# Side-chain edits to a minibinder against a PE domain-containing protein

The surface covered by the binder is mostly helical, with aromatic and aliphatic side chains lying beside charged and polar ones. It belongs to a PE domain-containing protein from Actinomycetes, and the sequence shown may be just one domain.

Target sequence: MSQPMEDRTMTANQARTEFVATCNEIIEIELVLGFLDQAITNSLNTAEPVVALSNDKVAMHASNAFWQLLDLYREASNRCLDLYAARDYAHAVIVSASAGQSSTDTYVSNPTERITQ

Starting minibinder, 92 residues: SLERLLKIVEMLADEVEEVIDDLDVDDLEIIFDRLNDTAEWLEETIDRLELLNEDAGGDPDIEDMIEKAERLYDRVEEVIELLREEIERRRQ

Predicted starting complex, target first:
Amino acid sequence: MSQPMEDRTMTANQARTEFVATCNEIIEIELVLGFLDQAITNSLNTAEPVVALSNDKVAMHASNAFWQLLDLYREASNRCLDLYAARDYAHAVIVSASAGQSSTDTYVSNPTERITQ
Amino acid sequence: SLERLLKIVEMLADEVEEVIDDLDVDDLEIIFDRLNDTAEWLEETIDRLELLNEDAGGDPDIEDMIEKAERLYDRVEEVIELLREEIERRRQ
């Protein structure tokens, strides 16, 4: 049984796995955004979009569908932005591991040597 | 894409302003709440974009998106204020 992953630093192997998984999820989210864009566009392409919004209860019902689609689009966009950040982080770990000589040789030692803590 | 979503939100803000006089006050209050949620989302989105831009060391495409989101935030706040004023007028 897997335990909680509370204290995790990302290894280069984990970063490669996460990079691929994140890129795949971004592709899927972009497809979802495309479908939501089409659904919202279809909702707006009635002959009289303003008239549809101006009716009391009927406009509220049609507006609720529009707002629900917009909420989904915003949620997918938020996820996509989080995925971009995760992708960039995983990529940075991969690049650092590939250039390990610069990160390993000097970086850690230099902060310790220069700190007045 | 985020650019497309920002255009949809801008179109929504413009449409709301056009129909303020045509909606009853209960509908105006619903839209007011929805646009306030949208403004909060824009603030969060700008913050996320700023972090991405910082991590990228300054990316012109991200910087352009931030400017668009900031202009849209100002526009949405403008429409929110118009709604607030009209709701107040109708209730007193």

All structures and outcomes here are computed predictions, and none has been tested in the laboratory.

At the start, the binder's first helix sets Leu5, Ile8, Met11 and Leu12 against a patch that includes target Ile40, Leu44, Phe66, Trp67 and Tyr73. Its second helix runs from target Trp67 past Arg74, Asn78 and Asp82 to Ala85. Each step edits the best binder so far, called the incumbent, and is compared with it.

## Step 1: Glu15→Leu + Leu52→Gly

Binder Glu15, in helix 1, has no steady partner, while Leu52, in helix 2, rests on target Tyr84 and Ala85. What happens with leucine and glycine in their places?

Result: The variant ranks lower, and the model cannot place it reliably. Glycine removes a packing side chain and tends to loosen helices, making it a plausible cause, though the edits are not separated.

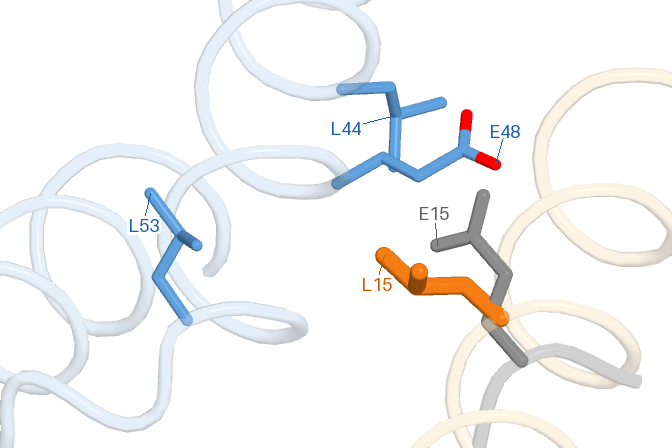
Glu15→Leu near target Leu44, Glu48 and Leu53, with the old side chain gray, the new one orange and target residues blue. These views use one predicted model apiece and draw its polar contacts as dashes; the discussion ignores those that don't recur across predictions.

## Step 2: Ile31→Met

Ile31, in the binder's second helix, makes no lasting contact with the target. Does a longer, unbranched methionine make a difference?

Result: Predicted affinity is about the same, and the incumbent stays. The pose shifts, with Met31 reaching target His61 and Trp67 and binder Asp27 meeting that same histidine. Added contacts evidently need not improve a design.

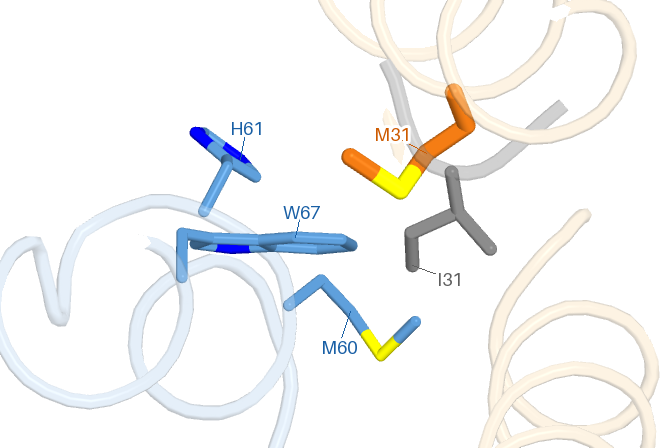
Ile31→Met with target Met60, His61 and Trp67.

## Step 3: Leu2→Ile + Ile30→Leu

Binder Leu2, early in helix 1, grazes target Ser77 and Leu81, and Ile30, in helix 2, has no regular contact. Does swapping each for its isomer matter?

Result: This pair comes out behind in the prediction, with no dependable pose. Moving a side-chain branch might disturb helix packing, but the contacts do not explain the loss.

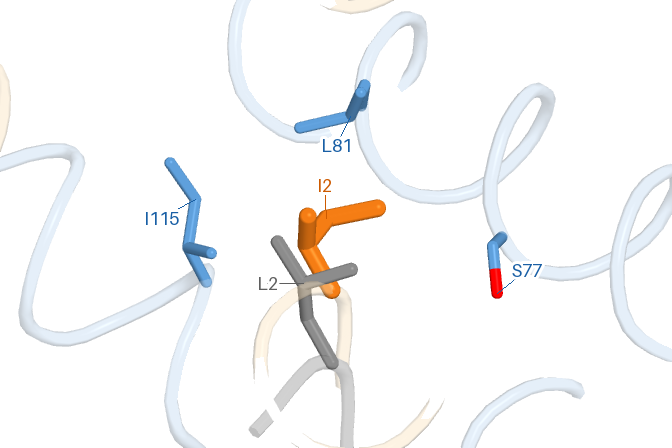
Leu2→Ile with target Ser77, Leu81 and Ile115.

## Step 4: Arg34→Phe + Arg48→His

In helix 2, binder Arg34 lies against target Trp67 and pairs with Asp71. Binder Arg48 touches target Leu81, hydrogen-bonds to Asn78 and pairs with Asp82. How do rings fare here?

Result: The modelled interaction gets weaker, and the binder's position becomes uncertain. Losing the salt bridges is a likely reason, since phenylalanine is uncharged and histidine is shorter than arginine and mostly neutral.

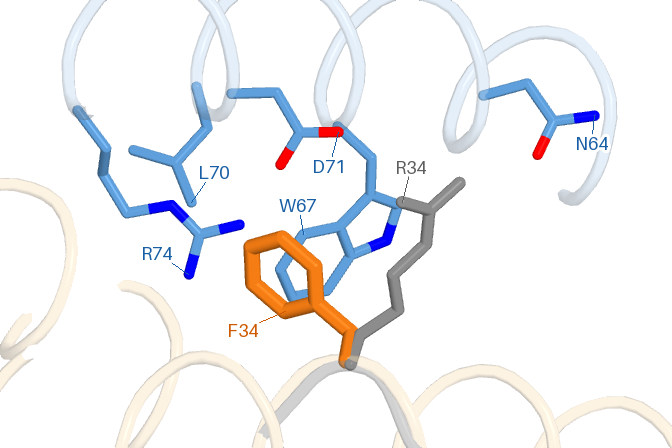
Arg34→Phe, overlaid on the earlier pose, with target Asn64, Trp67 and Asp71.

## Step 5: Ile31→Met + Asp55→Arg

Neither Ile31 nor Asp55, toward opposite ends of binder helix 2, holds a target contact. What if methionine at 31 comes with a charge reversal at 55?

Result: The variant ranks higher and becomes the incumbent. Met31 leans on target Trp67, and Arg55 hydrogen-bonds to the backbone of target Ala85. Since Met31 alone changes little in step 2, Arg55 probably makes the difference, offering reach and hydrogen-bond donors that aspartate lacks.

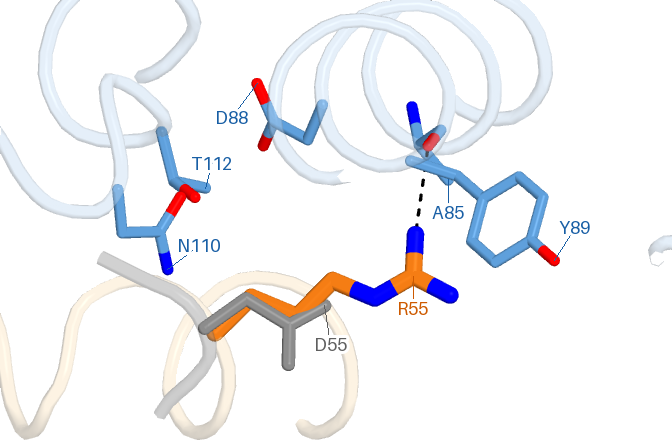
Asp55→Arg with target Ala85, Asp88 and Tyr89.

## Step 6: Val9→His

Binder Val9 sits in helix 1 without consistently touching the target. What does a larger, polar ring do there?

Result: Predicted affinity is lower, so the edit is dropped. His9 hydrogen-bonds to target Arg74 and binder Arg48 gains a bond to the backbone of target Asn78, but binder Arg55 loses its bond to target Ala85. The gains may not repay that loss in this setting.

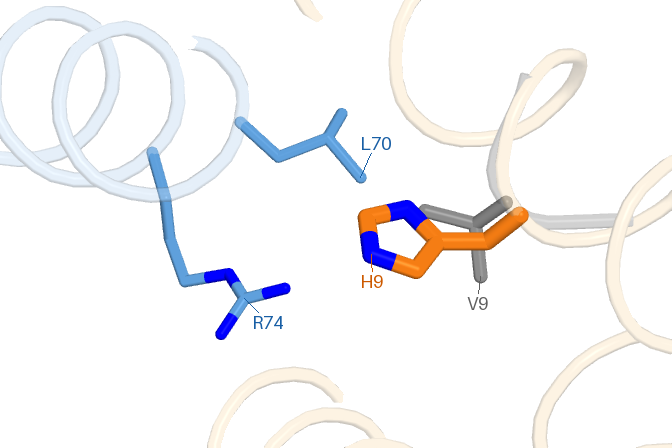
Val9→His with target Leu70 and Arg74.

## Step 7: Arg48→Tyr + Ala56→Gln

Binder Arg48 lies across target Asn78 and Leu81 and forms a salt bridge with Asp82. Ala56, later in helix 2, has no steady partner. How do tyrosine and glutamine compare?

Result: By the model, this variant is far less likely to bind, and no clear pose emerges. Tyrosine cannot keep the salt bridge, which echoes step 4, although Gln56 may share the blame.

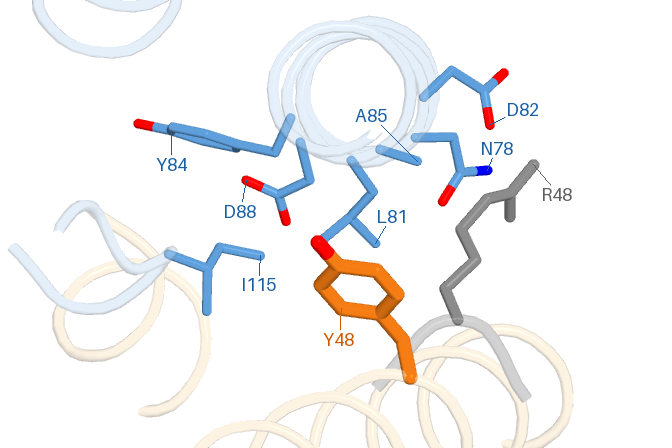
Arg48→Tyr with target Asn78, Leu81 and Asp82.

## Step 8: Thr38→Gln + Ala56→Ser

Midway along helix 2, binder Thr38 hydrogen-bonds to target Arg74, while binder Ala56 still lacks a contact. What follows from glutamine and serine at these positions?

Result: The design falls far behind in the prediction and has no trustworthy placement. Glutamine may be too long for the space beside target Arg74, or serine may weaken the helix.

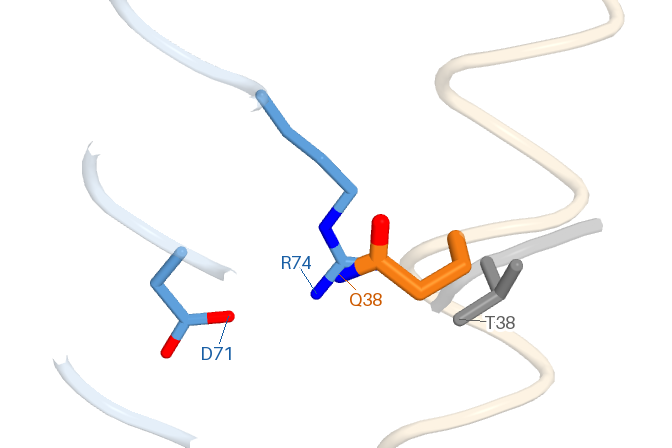
Thr38→Gln, overlaid on the earlier pose, with target Asp71 and Arg74.

## Step 9: Leu35→Met

Binder Leu35, in helix 2, does not steadily engage the target. Does a similarly hydrophobic methionine change anything?

Result: The modelled interaction gets much stronger, giving a new incumbent. Met35 settles against target Trp67 as binder Met31 loses its hold there. Binder Trp41 gains a hydrogen bond to the backbone of target Arg74, binder Thr45 bonds to target Asn78, and binder Leu52 reaches target Leu81. The flexible chain probably fits the tryptophan ring in a way that seats the whole helix better.

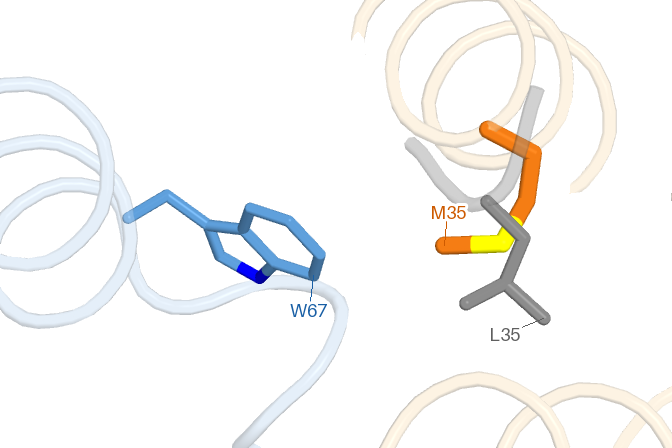
Leu35→Met with target Trp67.

## Step 10: Arg34→Ile + Trp41→Gln

In helix 2, binder Arg34 now hydrogen-bonds to target Asn64 and covers Trp67. Binder Trp41 lies on target Arg74, bonding to its backbone and to Asn78. What is the effect of smaller side chains?

Result: The variant ranks far lower. It adopts a different pose, in which Ile34 has no stable contact and Gln41 meets target Phe35 and Gln38. One or both of the large side chains probably help fix the helix in place.

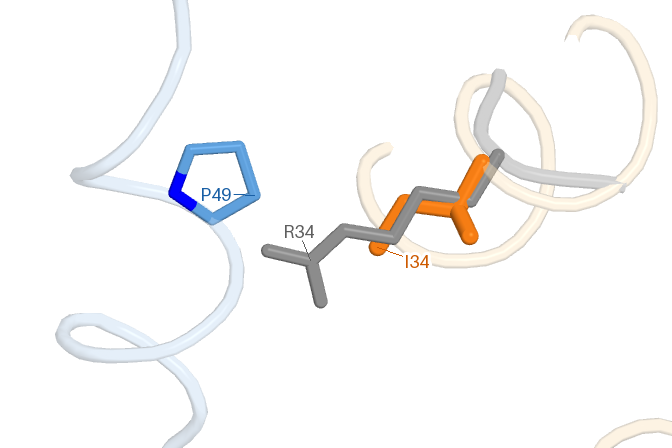
Arg34→Ile near target Pro49, with the earlier binder overlaid on the variant's pose.

## Step 11: Asp27→Asn

Binder Asp27, near the start of helix 2, has no persistent partner in the incumbent. Does removing its charge matter?

Result: The ranking hardly moves, and the edit is not kept. Asn27 also stays clear of the target. Binder Arg4, Val19 and Arg34 lose, respectively, packing against target Asp37, packing against target Val58 and a bond to target Asn64, at no apparent cost.

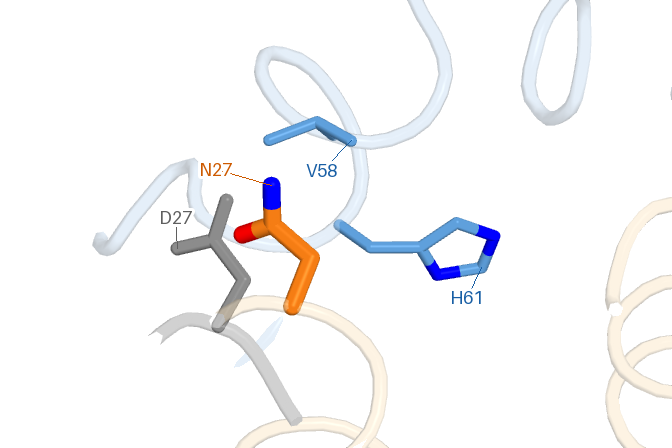
Asp27→Asn with target Val58 and His61.

## Step 12: Leu23→Glu + Met31→Ile

Leu23, in a binder loop, brushes target Val58, and binder Met31 now only skims target His61, Ala62 and Trp67. What comes of charging the loop and restoring isoleucine?

Result: The prediction puts the variant level with the incumbent, which stays. Glu23 still just brushes target Val58, and Ile31 rests on target His61. Both positions seem peripheral enough to tolerate these changes.

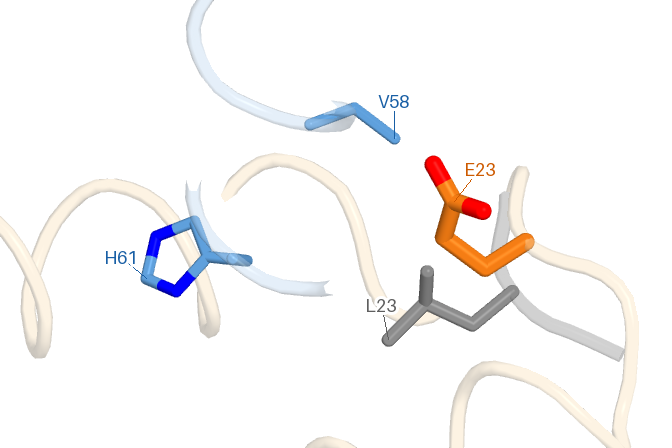
Leu23→Glu with target Val58 and His61.

## Step 13: Ile8→Pro + Arg34→His

Binder Ile8, in helix 1, lightly touches target Ile40, Leu44, Leu70 and Tyr73, while binder Arg34 engages target Asn64 and Trp67. How do proline and histidine fare?

Result: Predicted affinity is far lower. Pro8 contacts target Ile40 and Tyr73, and His34 keeps target Trp67 but not Asn64. The pose shifts, costing binder Arg4 its bond to target Thr41 and binder Leu5 its contact with target Arg74. Proline, lacking a backbone NH, probably distorts helix 1, though the lost arginine may also count.

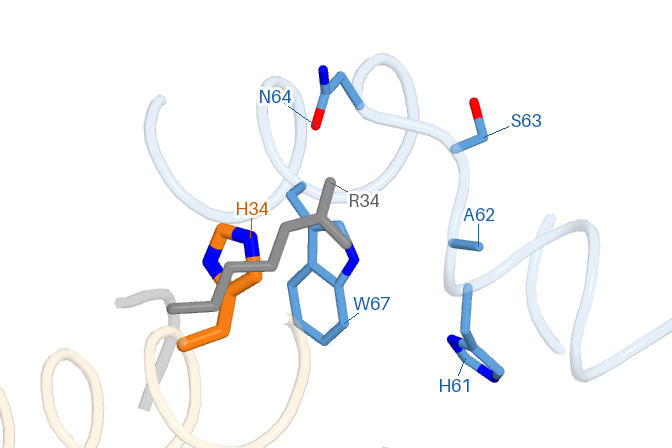
Arg34→His with target Ala62, Asn64 and Trp67.

## Step 14: Leu2→Met

Binder Leu2 remains at the fringe of target Ser77 and Leu81. What does methionine do at this end of helix 1?

Result: The modelled interaction is essentially unchanged, so leucine stays. Met2 lies against target Leu81, while binder Val19 slips off target Val58, and these effects may cancel.

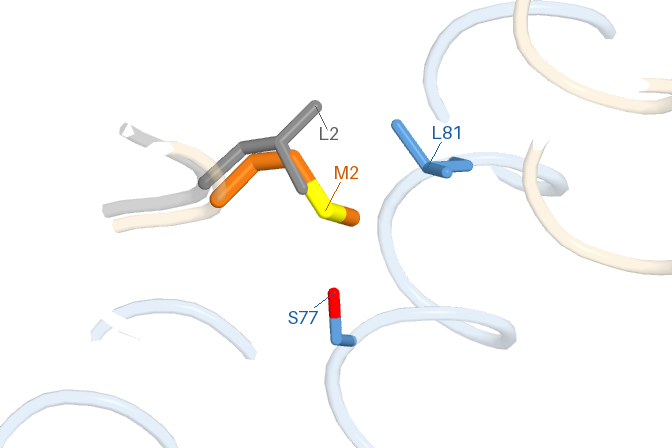
Leu2→Met with target Ser77 and Leu81.

## Step 15: Val9→His + Met31→Ser

Binder Val9 has no steady contact, and Met31 sits loosely by target His61, Ala62 and Trp67. How does histidine at 9 behave alongside a small serine at 31?

Result: The pair comes out ahead in the prediction, and both edits carry forward. His9 nestles against target Leu70 and Arg74, Ser31 makes no lasting contact, and binder Arg4 loses its packing against target Asp37. Histidine ranks lower in step 6, where it hydrogen-bonds instead, so its value may depend on Met35 or Ser31. The serine could also help independently.

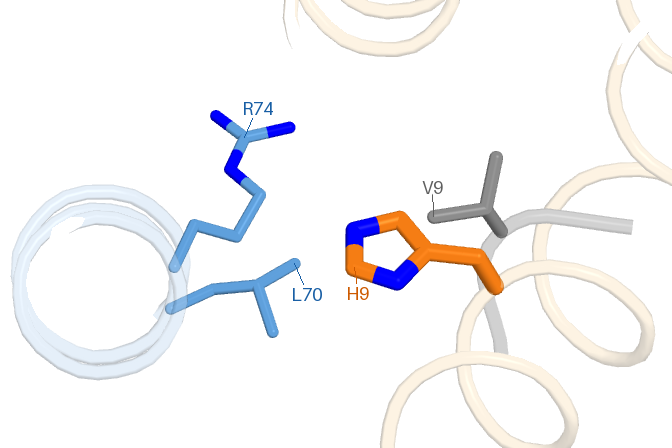
Val9→His beside target Leu70 and Arg74.

## Step 16: Leu12→Phe + Leu52→Asp

Binder Leu12, in helix 1, fits against target Phe66 and Trp67, and binder Leu52 against target Leu81, Tyr84 and Ala85. What if one becomes aromatic and the other acidic?

Result: The model finds binding much less likely. Phe12 retains only target Trp67, and Asp52 sits on target Tyr84 and Ala85, close to the negative Asp88. The pose shifts, and the binder's N-terminus loses backbone bonds to target Ile115 and Gln117. Charge repulsion and a poorly fitting ring could both contribute.

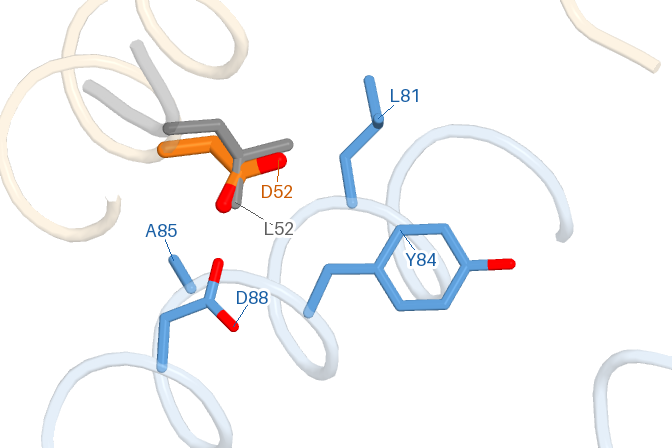
Leu52→Asp with target Leu81, Tyr84, Ala85 and Asp88.

## Step 17: Val19→Ala + Glu86→Arg

Binder Val19, late in helix 1, touches target Val58, whereas Glu86, in binder helix 3, has no partner. Does trimming one and reversing the other's charge register?

Result: Predicted affinity holds about steady, and neither edit is kept. Ala19 still reaches target Val58 and Arg86 remains outside the interface, which probably explains the tie.

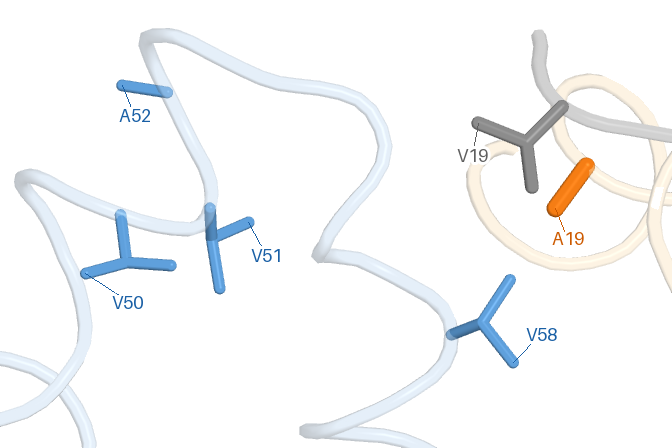
Val19→Ala with target Val50, Val51, Ala52 and Val58.

## Step 18: Thr45→Arg

Binder Thr45, in helix 2, hydrogen-bonds to target Asn78. How does a long, charged arginine compare?

Result: The variant ranks far below the incumbent. Arg45 bonds to target Ser77 and lies on Leu81, but neither it nor binder Glu44 keeps a bond to target Asn78, and binder Ser1 loses contacts with target Gln117. Arginine is probably too bulky for this spot.

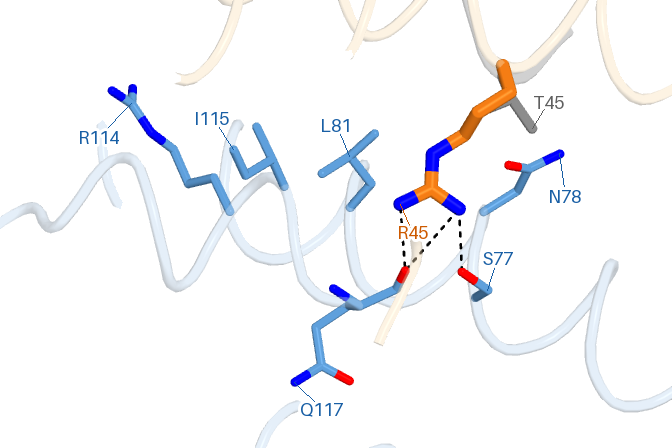
Thr45→Arg with target Ser77, Asn78, Leu81 and Gln117.

## The best design and what the target wants

The best design is the incumbent from step 15, carrying Val9→His + Ile31→Ser + Leu35→Met + Asp55→Arg. It ranks far higher than the start, and its interface is predicted with confidence.

Final sequence: SLERLLKIHEMLADEVEEVIDDLDVDDLEISFDRMNDTAEWLEETIDRLELLNERAGGDPDIEDMIEKAERLYDRVEEVIELLREEIERRRQ

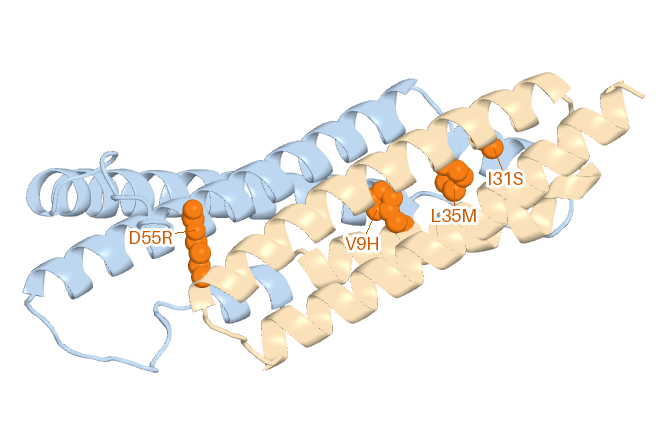
The final complex, with the target pale blue, the binder pale orange and side chains that differ from the start as orange spheres.

The predictions favor hydrophobic cover around target Phe66 and Trp67, supplied by binder Leu12 and Met35, with the methionine having the clearest support. Binder Arg34 borders this patch, combining packing with hydrogen bonds. In helix 1, Leu5 and Ile8 add nonpolar contact, while His9 appears to suit only some backgrounds.

Around target Arg74 and Asn78, they favor compact hydrogen-bonding side chains at binder positions 38 and 45, with the broad ring of Trp41 between them. Farther along, they favor a positive residue at 48 facing target Asp82, a hydrophobic one at 52 over target Leu81, Tyr84 and Ala85, and a long donor at 55 for the target backbone. Binder positions 19, 23, 27, 31 and 86 tolerate the changes tried.

The predictions argue directly against arginine at binder position 45. With less certainty, because the edits come in pairs, they also argue against proline within helix 1, glycine or an acid at 52, and replacing binder Leu12, Arg34, Thr38, Trp41 or Arg48.